The target is an MD-2-related lipid-recognition domain-containing protein from Calliphoridae.

Target sequence: MFSKGQMIGFILMFICPNHIYSRVSFTSVACKNLDPSFCNIERCKLVAVSRDAKYMSLKAILLQPPVTDFELRIQIMKRANGWKPFLYDISVKCNFTKKLNPVTRLLWNTVKIFSNIKHDCPYDQTLETHNLTNAIIEDALSALPVPQGEYGFFTTWKAYNKTRATVNFFGIIL

Starting nanobody, numbered sequentially along the chain: QVQLQESGGGLVQAGGSLRLSCAASGNTYSIYFMGWYRQAPGKEREFVAAIFRNGKTEYADSVKGRFTISRDNAKNTVYLQMNSLKPEDTAVYYCASLLTNYWGQGTQVTVSS

Predicted structure:
């Protein structure tokens, strides 16, 4: 049993502005296929392994490979009175690995851990997540000062100047 | 709101050193993902260095091995130690809160040959 002094010190450590304790709880994922002739979204779901263990499972089959022209737009939104921008838009195109900044490098290094997306364009194969768990996201967030709250990671996938799909990820940072 | 104030710029001979400071006030939480950018006349603003919450650092290739970013949490200040300066390092240097997109006013660094 901790003394009162030890408990107060322990509590102050957890409420100190220099200490960010991030747990991630996935809440949902939503996909829209806006062009079935270009891609087939075979899986888009949140899978519960246990009460406290979930992973996101996504698989898309490219129907017109090779894909040599693409743009991914990412909007990170925080729940307040509606969805509000938390960070300004991130946009990546083919050849993005030559123009990485600290934010896009962190995103790229994280995506490589949980997917078969490990190179720049062209893409001519199935795109798929592997073990996209809360732990991988928690590890990435340990590098960032992200406040607690409900977040949405809204992604728009364009190829050849046409929106082909949207994939939106939702979760709570505790 | 966060306010960022750069200092430590000036004129220095090639091969010399400078240390830039970026003091944060207001929401000082932002020092836990901070960066330095620079802009030379007639050029686009370019990335120089960043420091993450967990202490990991990243550098532009043009400054690796010469520049060091660091953070003093007690002073709410981020530093850029610039060694072995070259004339091509001449620019206005800006600190930025990379997650919230707040920028300082900039400090001039001029490296003479």
């Amino acid at each position: 049993m901790f003394s009162k002094g030890q408990m107060i010190g322990f509590i102050l450590m957890f409420i100190c502005p220099n200490h960010i304790y991030s747990r991630v709880s996935f809440t949902s994922v939503a996909c829209k296929n806006l062009d079935p002739s270009f891609c087939n979204i075979e899986r888009c779901k949140l899978v519960a392994v246990s009460r406290d263990a979930k992973y996101m499972s996504l698989k898309a089959i490219l129907l017109q490979p090779p894909v040599t022209d693409f743009e991914l737009r990412i909007q990170i939104m925080k729940r307040a009175n509606g969805w509000k921008p938390f960070l300004y838009d991130i946009s990546v195109k083919c050849n993005f690995t030559k123009k990485l900044n600290p934010v896009t490098r962190l995103l790229w290094n994280t995506v490589k851990i949980f997917s078969n997306i490990k190179h720049d364009c062209p893409y001519d194969q199935t795109l798929e997540t592997h073990n996209l768990t809360n732990a991988i996201i928690e590890d990435a967030l340990s590098a960032l000062p992200v406040p607690q709250g409900e977040y949405g990671f809204f992604t728009t996938w364009k190829a050849y100047n046409k929106t082909r799909a949207t994939v939106n990820f939702f979760g709570i940072i505790l | 709101q966060v306010q960022l104030q750069e200092s430590g710029g000036g004129l220095v001979q090639a091969g010399g050193s400078l240390r830039l400071s970026c003091a944060a006030s207001g929401n000082t939480y932002s020092i836990y993902f901070m960066g330095w950018y620079r802009q030379a006349p007639g050029k686009e603003r370019e990335f120089v260095a960043a420091i993450f919450r967990n202490g990991k650092t990243e550098y532009a290739d043009s400054v690796k091995g010469r520049f060091t970013i660091s953070r003093d949490n007690a002073k709410n200040t981020v530093y850029l130690q610039m060694n072995s300066l070259k004339p091509e390092d001449t620019a206005v240097y800006y600190c930025a809160s990379l997650l919230t997109n707040y920028w300082g006013q900039g400090t001039q660094v001029t490296v003479s040959s």

Every structure and outcome here reflects a computed picture of the interface, not a measurement.

Problem: The starting nanobody has no reliable predicted placement, so the contacts of its CDR2 residue R53 are unknown. What does R53G do?

Solution: It scores below the start, which remains the current lead. The placement is still uncertain, leaving no contacts to explain why.

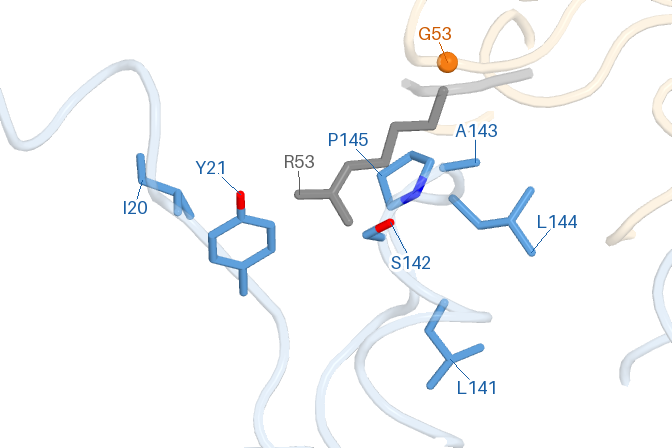
R53G near target I20, Y21 and L141 to P145, with the old side chain gray, the new one orange and target residues blue. Each close-up shows one of several predicted models, with close polar atoms joined by dashes; the discussion ignores those that don't recur across predictions.

Problem: Binder F33, in CDR1, likewise has no assignable partners. How does F33I fare?

Solution: Predicted affinity is far higher, and this becomes the current lead. The nanobody now has a defined placement, with I33 grazing target V103 and L144. Such light contact suggests that the gain comes from removing an obstructive ring.

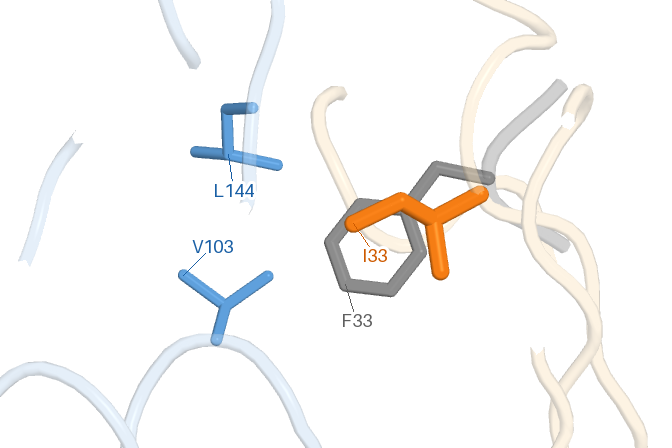
F33I beside target V103 and L144, with the designs superimposed.

Problem: Binder F52 in CDR2 rests on target P102, and binder L98 in CDR3 on target N101 and P102. What follows from F52L with L98M?

Solution: The pair is predicted to be strongly deleterious. M98 keeps both partners and binder I33 gains target P102, but L52 makes no lasting contact. Losing the ring may be costly, though the two mutations cannot be separated.

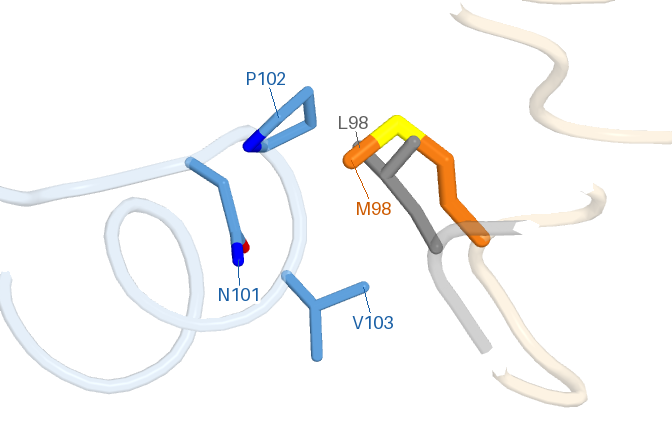
L98M beside target N101, P102 and V103.

Problem: Binder L99 in CDR3 lies against target L87 and forms a backbone-to-backbone hydrogen bond with target Y88. How does L99F compare?

Solution: It comes out far behind in the prediction, with no dependable placement. The rigid ring may be too bulky for this site.

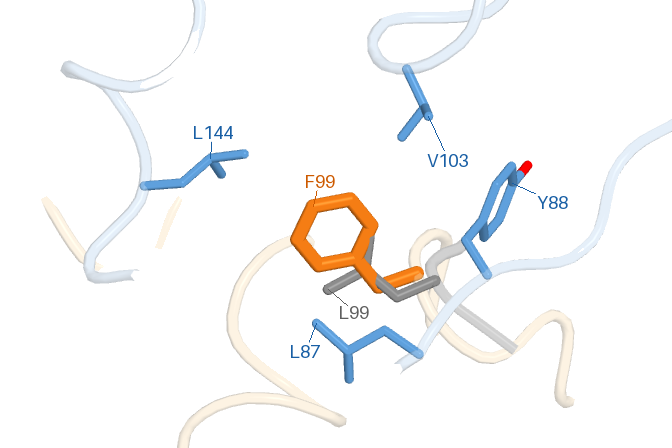
L99F among target L87, Y88, V103 and L144.

Problem: This round tries F52I alone, replacing the binder ring that meets target P102. What happens?

Solution: Predicted affinity is much lower, and the binding mode becomes uncertain. Aromatic faces stack well on proline, which a branched aliphatic side chain probably cannot mimic here.

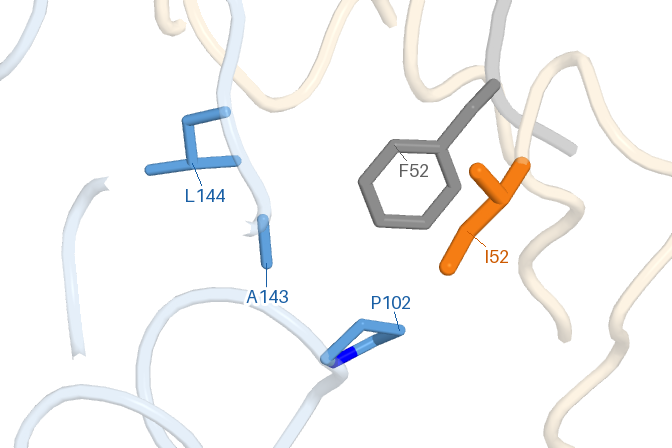
F52I near target P102, A143 and L144.

Problem: Binder Y29 in CDR1 touches target P147. What is the effect of Y29W?

Solution: The mutation is predicted to be beneficial and joins F33I in the current lead. W29 contacts target F86, L87, P145 and V146, while binder I33 settles against target L144. The larger indole seems to bridge two hydrophobic loop segments.

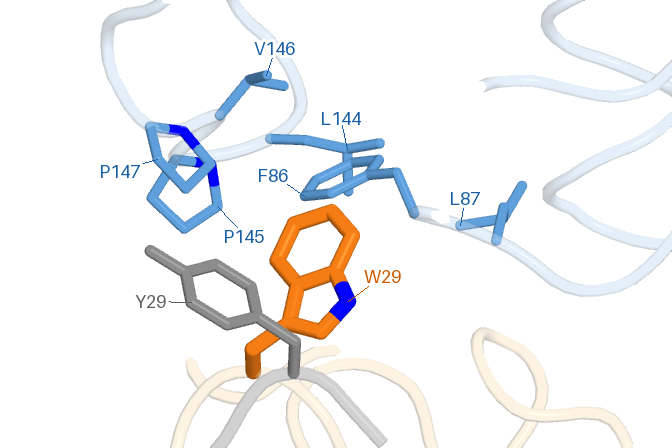
Y29W with target F86, L87 and L144 to P147.

Problem: Binder I33 touches target P102 and L144, and binder L98 touches target N101 and P102. What do I33R and L98A do together?

Solution: They score far below the current lead, and the nanobody cannot be placed reliably. A charge among nonpolar residues, a gap left by alanine, or both could be responsible.

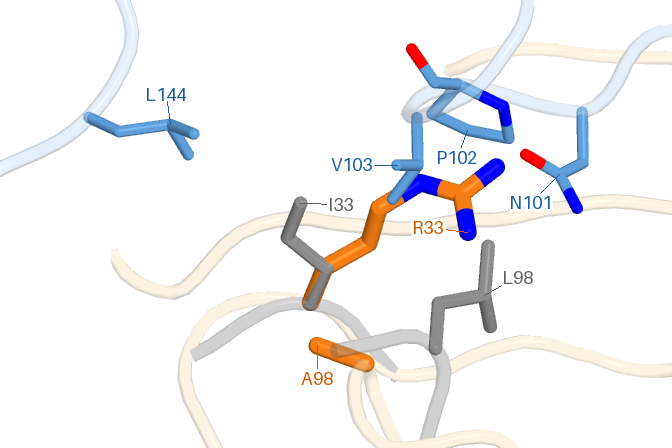
I33R and L98A near target N101, P102, V103 and L144, with the designs superimposed.

Problem: Binder L99 leans on target L87. How does its isomer fare in L99I?

Solution: Predicted affinity is lower. I99 still meets target L87, and binder W29 adds target P147, so the contacts do not explain the drop.

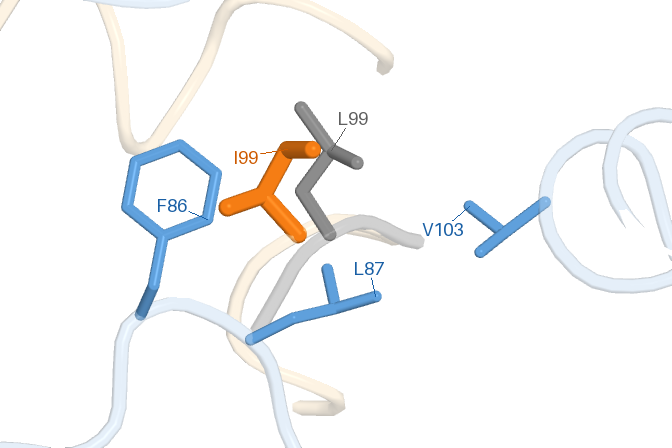
L99I beside target F86, L87 and V103.

Problem: The binder's own N101, in CDR3, sits against target Y88. What does N101A change?

Solution: It is predicted to be neutral and is not carried forward. Alanine also reaches target Y88, suggesting that the amide contributes little.

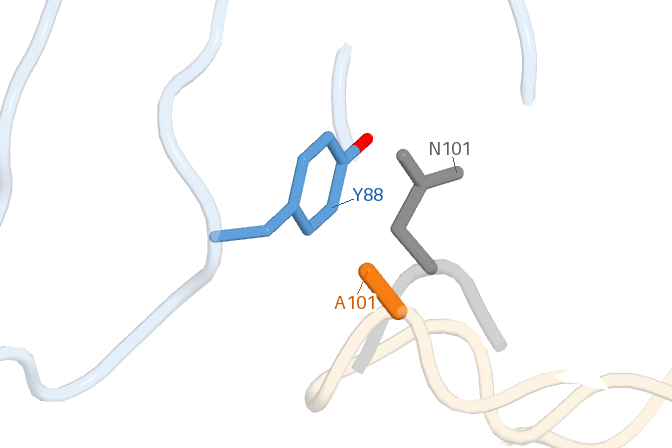
Binder N101A beside target Y88.

Problem: Binder L98 covers target N101 and P102, where a loop enters a helix. What comes of L98S?

Solution: The variant falls far behind in the prediction and has no settled placement. Small, polar serine presumably cannot supply the nonpolar surface that this spot needs.

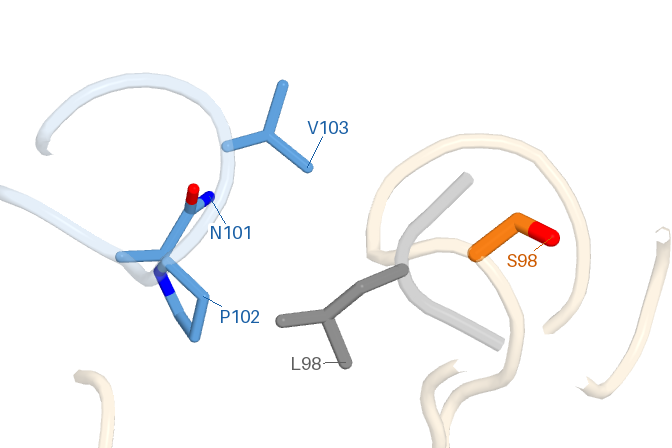
L98S near target N101, P102 and V103, with the designs superimposed.

Problem: Binder Y32 in CDR1 lies on target L144 and P145, while binder L98 meets target N101 and P102. How does Y32V with L98Q compare?

Solution: Predicted affinity is far lower, and no trustworthy complex emerges. Either the lost aromatic surface at 32 or the added polarity at 98 might account for it.

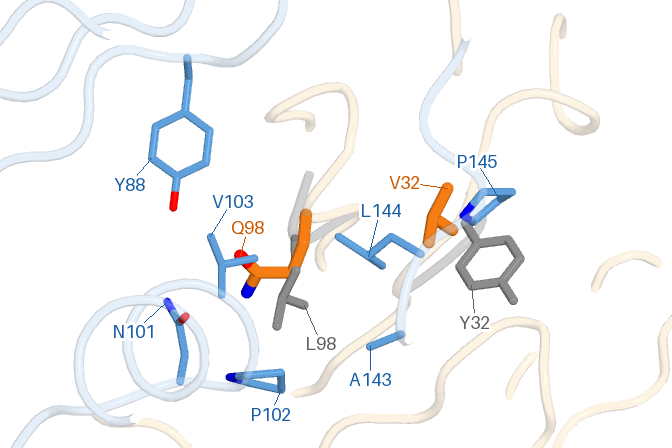
Y32V and L98Q near target Y88, N101 to V103 and A143 to P145, with the designs superimposed.

Problem: Binder I31 in CDR1 has no consistent target partner, whereas binder L98 has target N101 and P102. What do I31L and L98F produce?

Solution: The pair scores far above the current lead, and both mutations are kept. L31 still lacks a stable contact, and F98 retains leucine's partners. Its ring may cover the proline more fully, but this round cannot apportion the credit.

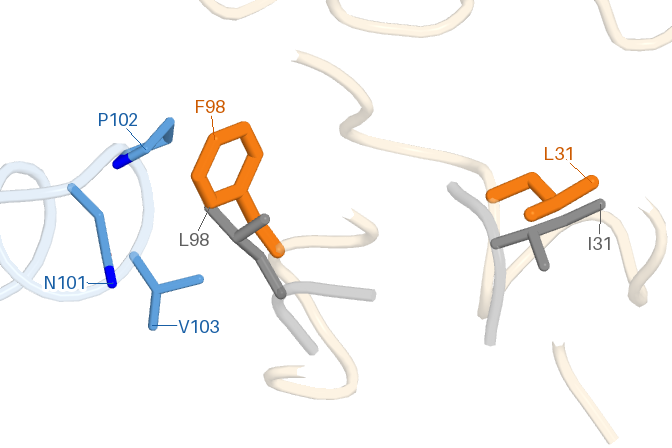
L98F and I31L, with target N101, P102 and V103.

Problem: Binder F98 now rests on target N101 and P102. What does F98L do with L31 left in place?

Solution: The reversal is predicted to be deleterious. Leucine holds target P102 but loses target N101, supporting a role for the ring itself. The drop is smaller than the previous gain, so L31 may contribute too.

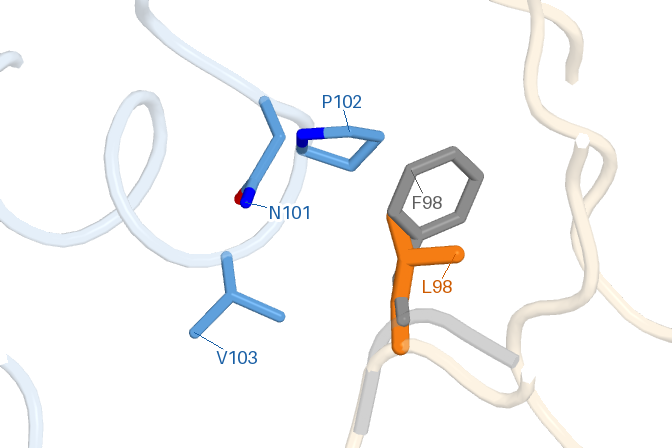
F98L beside target N101, P102 and V103.

Problem: The same binder ring, lying against target N101 and P102, is replaced in F98G. What is the result?

Solution: The variant scores far below the current lead, and its placement is unresolved. Glycine probably leaves a cavity and loosens CDR3.

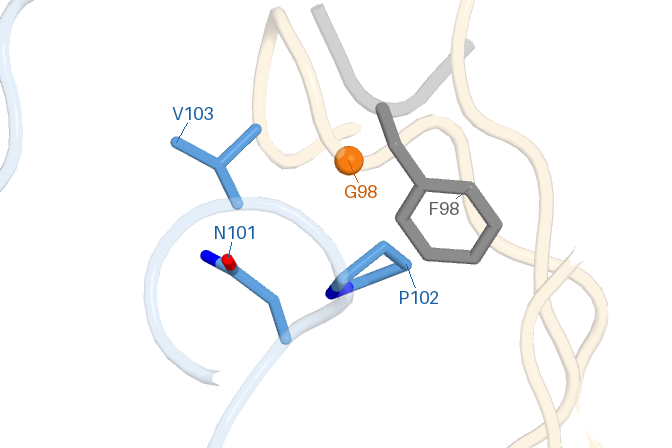
F98G beside target N101, P102 and V103.

Problem: Binder E58 in CDR2 touches target P102 and forms a salt bridge with target R105. How does E58L fare?

Solution: It comes out behind in the prediction. L58 still touches P102 but cannot pair with the arginine, a likely reason for the decline. Binder W29 also loses target L144, and binder F52 loses target P102.

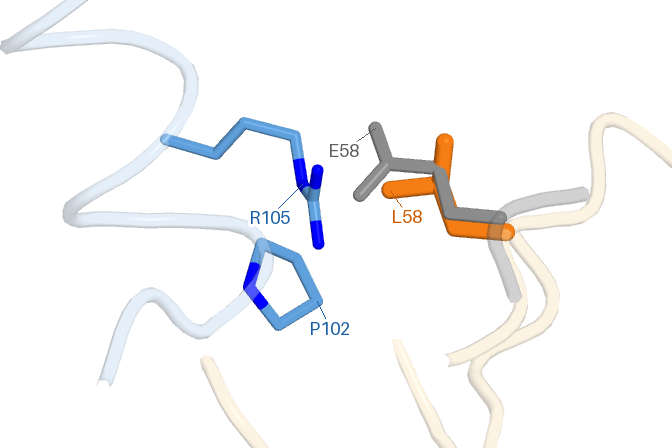
E58L with target P102 and R105.

Problem: Binder N54 in CDR2 makes no persistent contact with the target. What does N54L do?

Solution: Predicted affinity is about the same, and the current lead stands. L54 finds no regular partner either. Binder W29 and F52 both lose target L144, so those particular contacts may be dispensable.

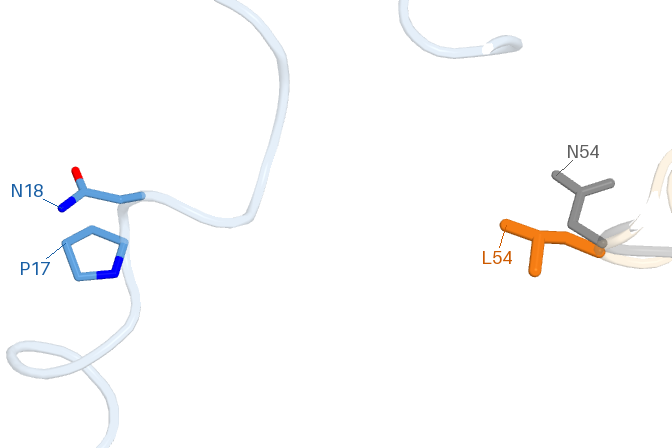
N54L with target P17 and N18.

Problem: Binder L99 still contacts target L87. How does L99I fare now that L31 and F98 are present?

Solution: This time it is predicted to be neutral, and leucine stays. I99 again meets target L87. The cost of shifting the side chain's branch point apparently depends on the surrounding sequence.

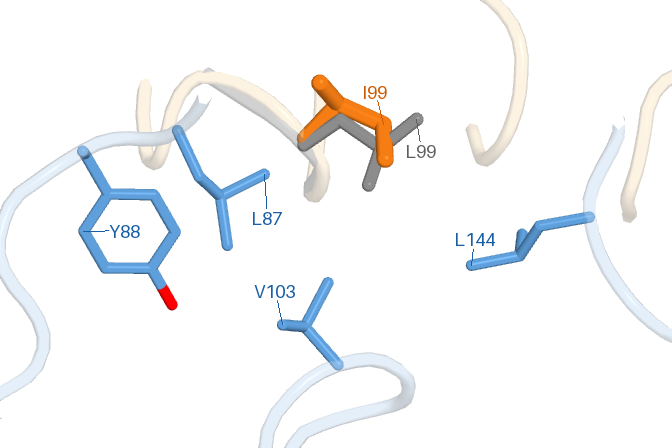
L99I among target L87, Y88, V103 and L144.

Problem: Binder N101 remains against target Y88. What is the effect of N101Y?

Solution: The mutation is predicted to be strongly deleterious. Y101 keeps target Y88, while binder W29 and F52 lose target L144. The same losses accompany the neutral N54L, so they are not a sufficient explanation. Since alanine is tolerated here, tyrosine's bulk may be the trouble.

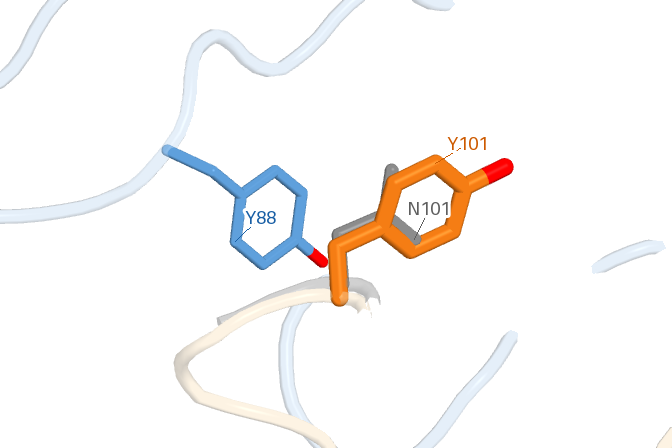
Binder N101Y beside target Y88.

The best design carries Y29W, I31L, F33I and L98F. Its interface is confidently modelled, and its predicted affinity is far higher than that of the start.

Final sequence: QVQLQESGGGLVQAGGSLRLSCAASGNTWSLYIMGWYRQAPGKEREFVAAIFRNGKTEYADSVKGRFTISRDNAKNTVYLQMNSLKPEDTAVYYCASFLTNYWGQGTQVTVSS

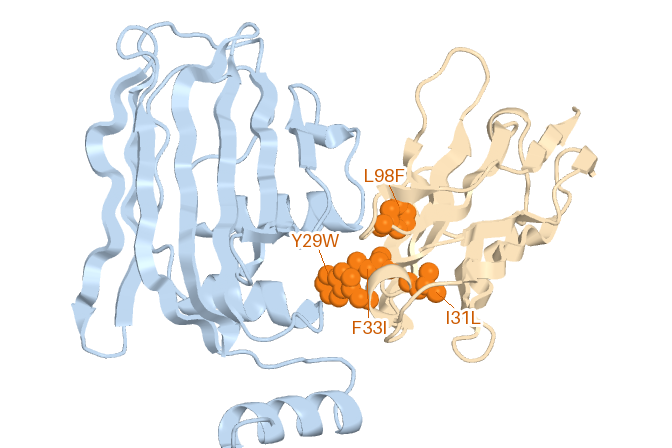
The whole final complex, with the target pale blue, the binder pale orange and side chains that differ from the start as orange spheres.

The predictions favor a largely hydrophobic grip around target P102, at the start of a helix. Binder positions 52 and 98 do best with phenylalanine, while position 33 prefers the smaller isoleucine, and binder F47 and A50 complete the cluster. On the target loops spanning F86 to Y88 and L144 to V146, the favored binder residues are a broad tryptophan at 29 and a leucine at 99. Binder Y32 also lies there, though it is never changed alone.

Polar contacts border this core. The predictions favor keeping binder E58 opposite target R105. In the binder's framework, E44 forms a salt bridge with target K99 and Y37 a hydrogen bond with target N101, but neither is tested by mutation.

The changes to avoid, as modelled, are small or polar side chains at binder position 98, aliphatic replacements at 52, loss of the acid at 58, and aromatic bulk at 33, 99 or 101.